# Fitting an antibody to a receiver domain, mutation by mutation

How does an antibody grip a hydrophobic surface that is interrupted by charges of both signs? That is the problem posed by the Cyclic-phosphate processing Receiver domain-containing protein from Planctomycetaceae, where aromatic and aliphatic side chains sit among acids, bases and exposed backbone.

Every structure and outcome here is computed, and none is confirmed by experiment.

Target sequence: MRIYVDDERRAPTGWQQVRRPQEAIEFLKIGAVRELSLGNDARGTGDEVLRWIQEAVSTCDFDPPVIVVHTVNPAARNRLTNGIRTIQLMTECCCGAD

Starting antibody Fv: VH: QVQLKQSGPGLVAPSQSLSITCTVSGFDFTEYGFSWVRQPPGKGLEWLGVIPPLGLQHYNSALKSRLTISKDNSKSQVFLKMNSLQSEDTARYYCASIAKYKNGMEYWGQGTSVTVSA VL: DVLMTQSPLSLPVSLGDQASISCRSSQSLVGSNGKKYLEWYLQKPGQSPKLLIYKGSNRFSGVPNRFSGSGSGTDFTLKISRVEAEDLGVYYCFQTAEDPETFGGGTKLEIK

Here is the predicted structure of the unmutated complex.
């Protein structure tokens, strides 16, 4: 499934909108998410989802989805993009780091 | 030792509701997701929906208006309810468990045969 | 919906033969990250389906190494290096790339 994390904006056709981090994390836990698109809200929902993914990848047991950013806010975009790069590097370095 | 045991009616009148219970043993029920799949007689398999560990469901969009998947952690049970049954809903209905972090239906129930007839 | 086409519909074999089952999808099952959203299941006569392969090529726990999955894009293959009597039944491919998730029509592996 494709998940669109946004509190206000309507998800594009073919995407499931979620407004709370646990809604995305539930499907991530069972490997159901193909793509994840992160927006920004005042509660930092996108940041919380990324933090969960970073922790999951750190055990080398979790295979993350494709993660993209749809917010245009520069600070949020930079922070989310940096989190995604960290996840990519951690995934590439899963050489028995448990 | 993992078992998914299914119960429910075998014969259902048109326009009535179906309820199937899947009772799970042999692993930590609260750490797994569960899917429902059906198979019409002599035909292939159709995915119906999934319930993750904390209970936020996702359904096949073609059937979403008629389906409810729920769970009871204290009884290790997953439930399927389908409303407004018609003859094309005649099938064998399966529950299946989903491995943590894996996308696969790893253990399956024995299936429940459901016939919709007047 | 993603159409999943399996071939052949029926595959007669002798015990000990290699078997090869094809699955073709109407669109790519490979994400931009290289992940393969394809699974293989076996349904023996009178039994429930059982998971064999996930993510295109990974064997599920307890599945013998004579089973192997391969392929990319829209074309995927399940191979059995030496068919045993317990391998007989109907094989289904299953895509998890698009909603609704869909099965192939099945390939029946049977004795010649």
């Amino acid at each position: 499934m494709r998940i669109y994390v946004d509190d206000e904006r309507r998800a594009p056709t073919g995407w499931q909108q979620v407004r709370r981090p646990q809604e995305a994390i539930e499907f991530l836990k069972i490997g159901a998410v193909r793509e994840l698109s992160l927006g920004n809200d005042a509660r930092g929902t996108g940041d919380e989802v990324l933090r969960w993914i970073q922790e999951a990848v750190s055990t080398c047991d979790f295979d993350p989805p494709v993660i993209v950013v749809h917010t245009v806010n520069p600070a949020a975009r930079n922070r989310l993009t940096n989190g995604i790069r960290t996840i990519q590097l951690m995934t590439e370095c899963c050489c028995g780091a448990d | 030792q993992v078992q998914l045991k299914q119960s429910g009616p075998g014969l259902v009148a048109p326009s009535q509701s179906l309820s199937i219970t899947c009772t799970v043993s042999g692993f930590d029920f609260t750490e797994y997701g569960f899917s429902w799949v059906r198979q019409p007689p002599g035909k292939g398999l159709e995915w119906l929906g999934v319930i993750p560990p904390l209970g936020l469901q996702h359904y096949n969009s073609a059937l979403k208006s008629r389906l409810t998947i729920s769970k009871d952690n204290s009884k290790s049970q997953v439930f399927l309810k389908m409303n407004s049954l018609q003859s094309e809903d005649t099938a064998r209905y399966y529950c299946a468990s989903i491995a943590k972090y894996k996308n696969g239906m790893e253990y399956w129930g024995q299936g429940t045969s459901v016939t919709v007839s007047a | 919906d993603v159409l999943m086409t399996q071939s052949p519909l029926s595959l007669p074999v002798s015990l000990g033969d290699q078997a090869s089952i094809s699955c073709r999808s109407s669109q790519s099952l490979v994400g931009s990250n290289g992940k393969k959203y394809l699974e293989w299941y076996l349904q023996k006569p009178g039994q429930s389906p059982k998971l064999l392969i996930y993510k295109g090529s990974n064997r599920f726990s307890g599945v013998p190494n004579r089973f192997s999955g391969s392929g990319s894009g829209t074309d995927f293959t399940l191979k059995i290096s030496r068919v045993e009597a317990e391998d007989l039944g109907v094989y289904y491919c299953f895509q998890t790339a698009e909603d609704p998730e869909t099965f192939g029509g099945g390939t029946k592996l049977e004795i010649k």

Numbering runs sequentially along each chain, with no antibody scheme. Antibody residues are labelled VH or VL, and unlabelled ones belong to the target. Each round builds on the best design so far, the current lead.

## Round 1: VH P52→A

VH P52→A is up for evaluation, and the result is predicted to bind far more tightly than the starting design. In CDR-H2, proline rests against E26, F27 and I30 on a target helix. Alanine keeps E26 and F27, while VH H58 gains a hydrogen bond to Q16. Removing the rigid ring may let the loop settle more comfortably. This becomes the current lead.

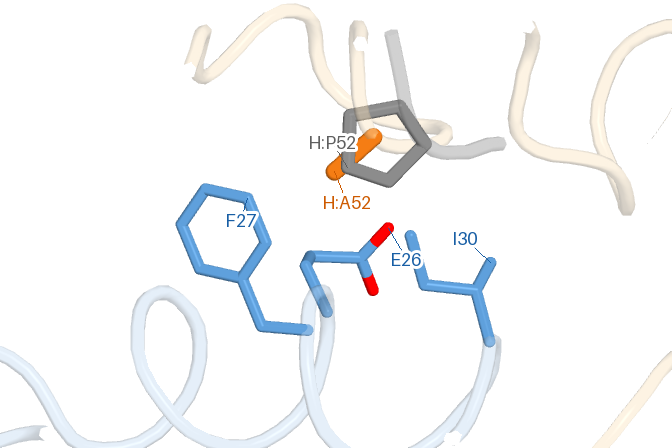
VH P52→A beside E26, F27 and I30, with the old side chain gray, the new one orange and target residues blue. In every panel, a dashed line is a polar contact in that particular model; only those that persist from model to model count as bonds in the text.

## Round 2: VH L54→A

After VH L54→A, predicted affinity is about the same. Either residue lies against E26 and hydrogen-bonds to it through the CDR-H2 backbone, so leucine's extra bulk seems dispensable. The lead stands.

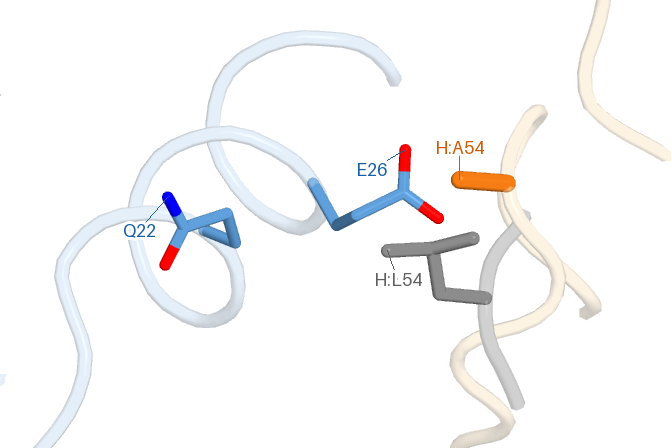
VH L54→A near target Q22 and E26.

## Round 3: VH L54→A / VL K35→N

Pairing VH L54→A with VL K35→N stabilizes the modelled complex. Alanine again preserves the E26 contacts. In CDR-L1, lysine's salt bridge and hydrogen bond to D63 give way to an asparagine that only grazes D63 and P64.

Since the alanine alone is neutral, the gain probably comes from the asparagine or the combination, though the contacts do not explain it. Both mutations carry forward.

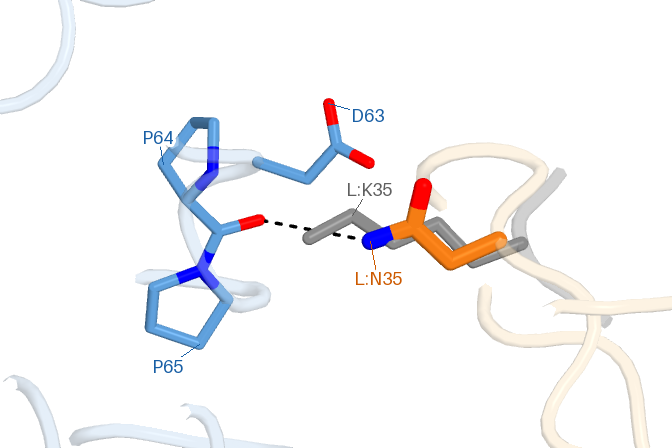
VL K35→N beside target D63, P64 and P65.

## Round 4: VH A52→P / VH A54→E

The VH A52→P / VH A54→E substitutions reduce predicted affinity. Proline touches E26 and F27 as alanine does, while glutamate brings a negative charge close to E26. Repulsion and renewed loop stiffness could both contribute, and neither mutation is kept.

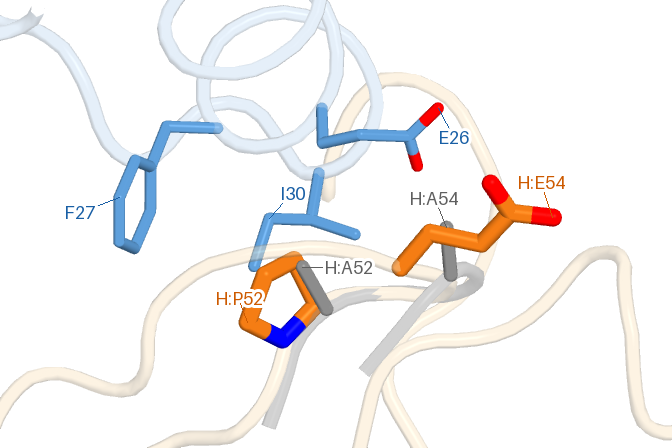
VH A52→P / VH A54→E with target E26, F27 and I30.

## Round 5: VH Y101→G

After VH Y101→G, the binder is expected to show a large loss in affinity. This CDR-H3 tyrosine nestles against K29, W52, A56, D61 and F62. Glycine retains the backbone hydrogen bond to K29 but gives up all that packing, suggesting that the ring supplies much of the grip. Tyrosine stays.

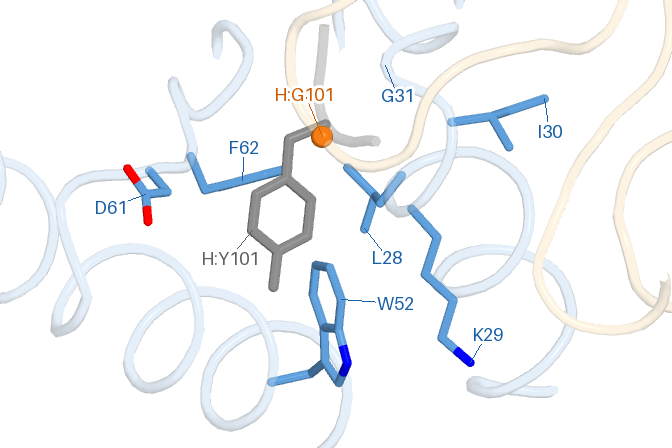
VH Y101→G among target K29, W52, D61 and F62.

## Round 6: VH Q57→L / VH Y101→R

Computed affinity following VH Q57→L / VH Y101→R turns out far lower. VH position 57 remains peripheral. Arginine reaches A56 and F62 and hydrogen-bonds to T59 and the A56 backbone, but loses the packing against K29, W52 and D61. New polar bonds may be poor compensation for an aromatic face. The pair is dropped.

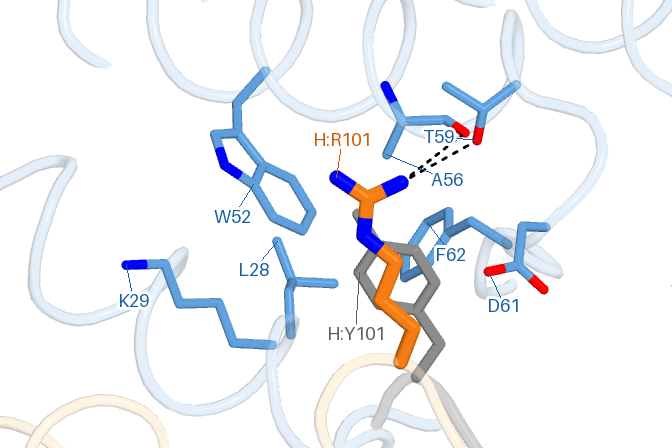
VH Y101→R with target W52, A56, T59 and F62.

## Round 7: VL Y37→K / VL D99→E

Next under evaluation is VL Y37→K / VL D99→E, predicted to bind far more loosely than the current lead. The CDR-L3 glutamate gains packing and a hydrogen bond at M1, but the CDR-L1 lysine abandons tyrosine's contact with R34. Replacing a ring beside arginine with a positive charge plausibly outweighs the gain. Neither is retained.

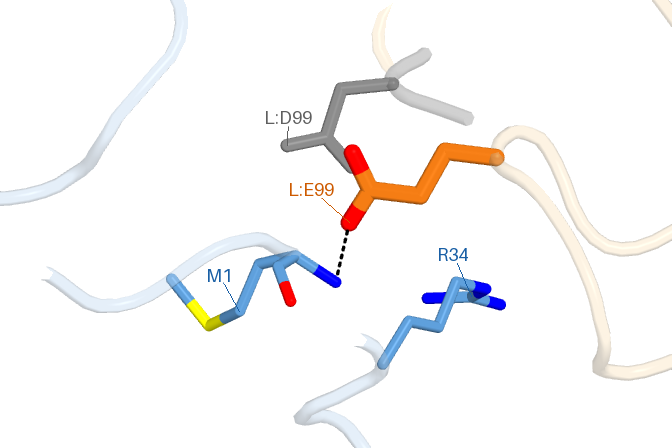
VL D99→E near target M1 and R34.

## Round 8: VH L56→F / VL G31→R

After VH L56→F / VL G31→R, modelled affinity is essentially level. Phenylalanine adds Q22 to leucine's contacts with E23, E26 and F27. The CDR-L1 arginine forms a salt bridge with E35 but also approaches R2, so attraction and repulsion may cancel. The lead is unchanged.

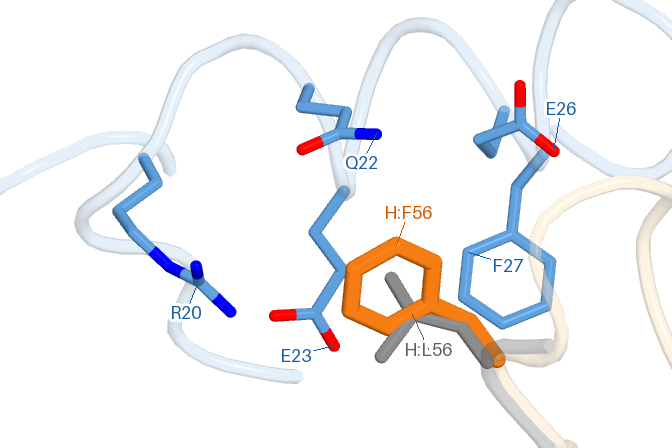
VH L56→F along target Q22, E23, E26 and F27.

## Round 9: VH A99→D / VH K100→L

Introducing VH A99→D / VH K100→L strongly destabilizes the predicted complex. Both original CDR-H3 residues only skim the target. Leucine now leans on K29 and aspartate brushes it, while VH N103 loses its backbone hydrogen bond with I30. The more negative loop may sit differently, and the pair is discarded.

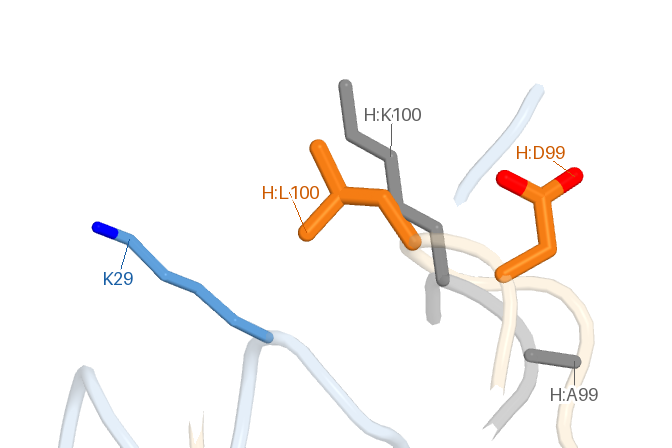
VH A99→D / VH K100→L beside target K29.

## Round 10: VH P53→R / VL K55→R

The VH P53→R / VL K55→R substitutions sharply reduce predicted affinity. In the current lead, the CDR-H2 proline sits against I30 and the CDR-L2 lysine forms a salt bridge with D63. The mutant cannot be placed reliably on the target, so its contacts and the cause remain uncertain. It is set aside.

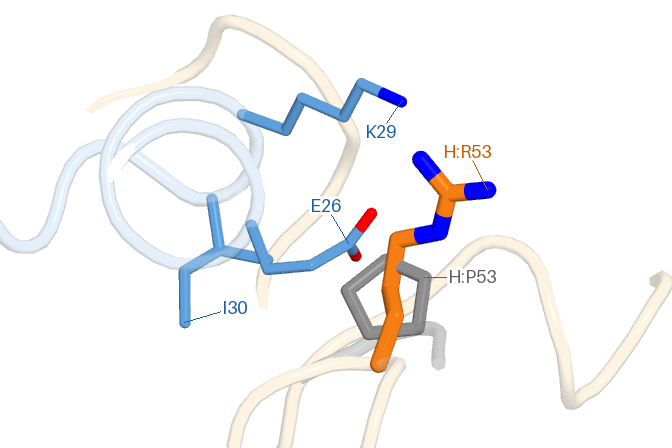
VH P53→R with target E26, K29 and I30.

## Round 11: VH Y101→G / VL A97→L

After VH Y101→G / VL A97→L, the binder is expected to fall far below the current lead in affinity. Leucine in CDR-L3 contacts R34 just as alanine does, while glycine again strips away the tyrosine's packing. Round 5 suggests that this loss is enough to explain the drop. The lead holds.

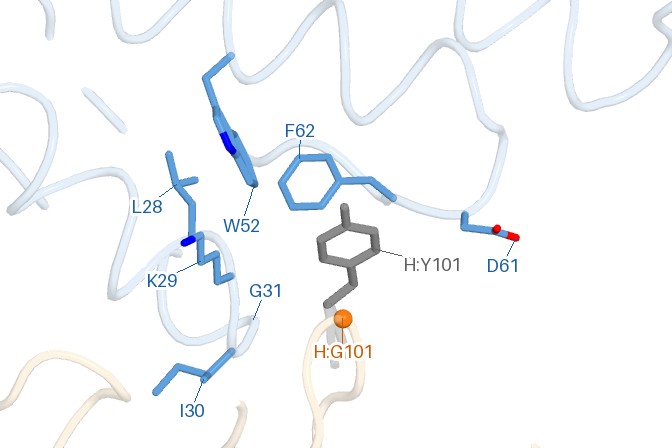
VH Y101→G facing target K29, W52, D61 and F62.

## Round 12: VL D99→V

Predicted affinity following VL D99→V turns out roughly unchanged. Valine settles against M1, which aspartate hardly reaches, and VH K102 gains a salt bridge with D61. Meanwhile VH L56 loses contact with E26 and VH H58 its bond to Q16, perhaps an even trade. Valine is not adopted.

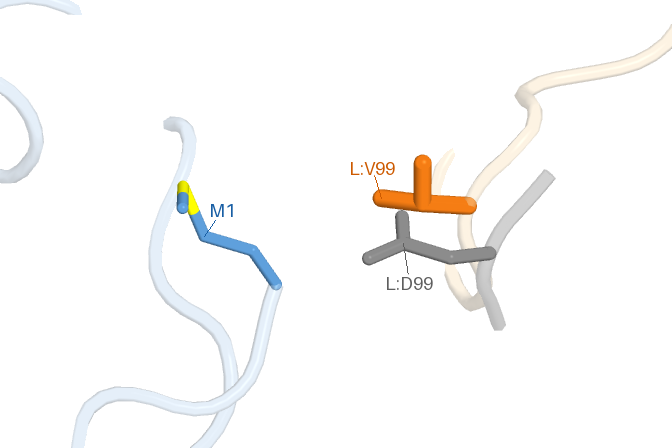
VL D99→V next to target M1.

## Round 13: VH V50→E / VH G55→S

The candidate now is VH V50→E / VH G55→S, modelled as a much looser binder. In CDR-H2, glutamate sits at the edge of I30 and A32, and serine loses glycine's faint contact with E26. A charge beside nonpolar residues may be costly, as may losing glycine's flexibility. Both are dropped.

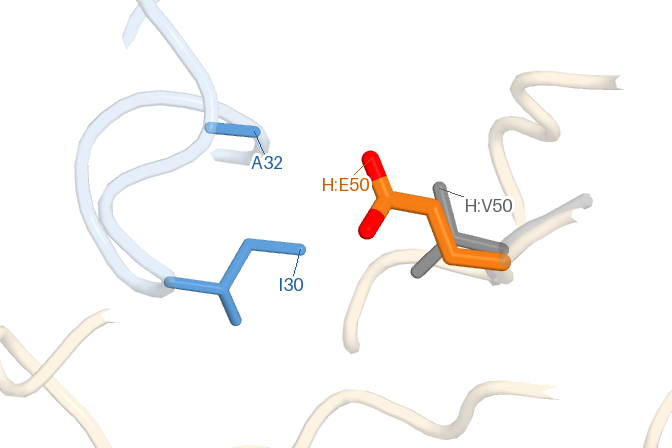
VH V50→E near target I30 and A32.

## Round 14: VH Y101→D

After VH Y101→D, computed affinity is far lower. Aspartate merely brushes K29, losing the backbone hydrogen bond as well as the packing. A short acid seems ill suited to a partly aromatic patch that already holds D61. The lead keeps its tyrosine.

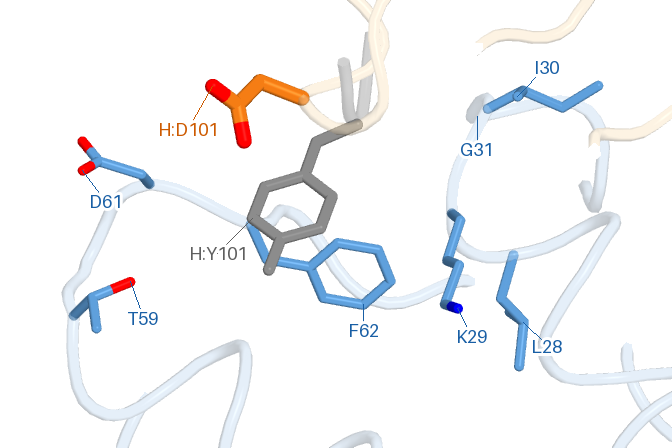
VH Y101→D with target K29, D61 and F62.

## Round 15: VH Y101→G / VL G31→A

Combining VH Y101→G with VL G31→A destabilizes the modelled complex. The tyrosine's packing disappears again, and the CDR-L1 alanine only grazes V66. The drop is milder than for VH Y101→G alone, for reasons the contacts leave unclear. Neither mutation carries forward.

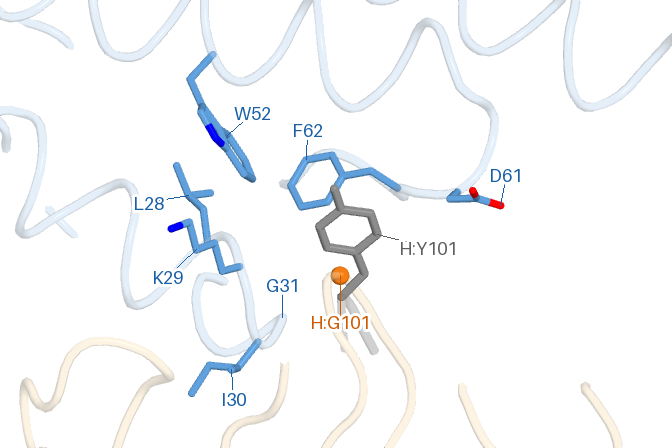
VH Y101→G alongside target K29, I30, W52 and F62.

## Round 16: VH Y101→Q

The VH Y101→Q substitution reduces predicted affinity. Glutamine keeps the backbone bond to K29, lies against D61 and F62, and hydrogen-bonds to the F62 backbone. Without packing against K29, W52 or A56, it appears to be only a partial stand-in, and it is not kept.

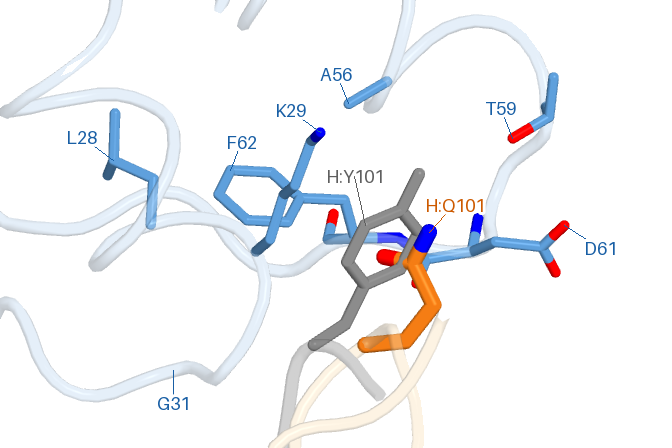
VH Y101→Q among target K29, A56, D61 and F62.

## Round 17: VH T30→A / VH G104→A

After VH T30→A / VH G104→A, the binder is expected to gain affinity over the current lead. Neither position, in CDR-H1 and CDR-H3 respectively, touches the target consistently before or after, although VH K102 gains a salt bridge with D61. An indirect effect on loop shape is possible, but neither mutation can be credited alone. Both are kept.

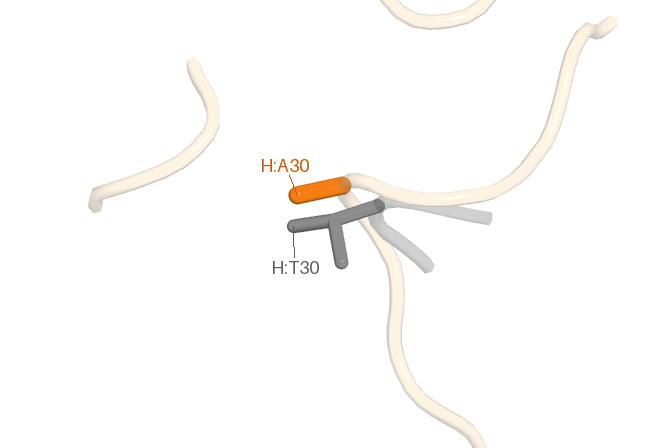
VH T30→A, with no target residue close enough to draw.

## The resulting design

The round 17 design is the best overall, predicted to bind far more tightly than the start, with a confidently modelled interface. It carries VH T30→A / VH P52→A / VH L54→A / VH G104→A / VL K35→N.

Final sequence: VH: QVQLKQSGPGLVAPSQSLSITCTVSGFDFAEYGFSWVRQPPGKGLEWLGVIAPAGLQHYNSALKSRLTISKDNSKSQVFLKMNSLQSEDTARYYCASIAKYKNAMEYWGQGTSVTVSA VL: DVLMTQSPLSLPVSLGDQASISCRSSQSLVGSNGNKYLEWYLQKPGQSPKLLIYKGSNRFSGVPNRFSGSGSGTDFTLKISRVEAEDLGVYYCFQTAEDPETFGGGTKLEIK

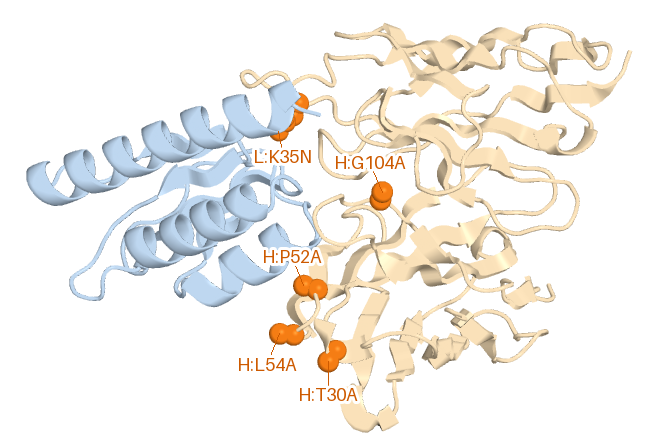
The final complex, with the target pale blue, the binder pale orange and side chains that differ from the start as orange spheres.

## What this target wants

The predictions most clearly favor tyrosine at VH 101, with its ring against K29, W52, D61 and F62. Every variant replacing it fares worse, even when the backbone bond to K29 survives. Nearby, VH I98 covers I30, VH N103 pairs with the I30 backbone, and VH K102 meets D61.

Along the helix bearing E26 and F27, they favor a small alanine at VH 52 and accept one at VH 54, leaving VH P53, VH L56 and VH H58 to supply further packing. On the polar side, the favored design pairs acidic VL E98 with R2 and R34, basic VL K55 with D63, and aromatic VL Y37 with R34. The neutral amides VL N33 and VL N35 hydrogen-bond to the P64 backbone.

The predictions disfavor designs with acids at VH 50, 54 or 99, lysine at VL 37, or arginines at VH 53 and VL 55, although these warnings all come from paired mutations. Extra contacts alone promise little here. The modelled gains come from keeping the aromatic anchor and making modest changes in the loops around it.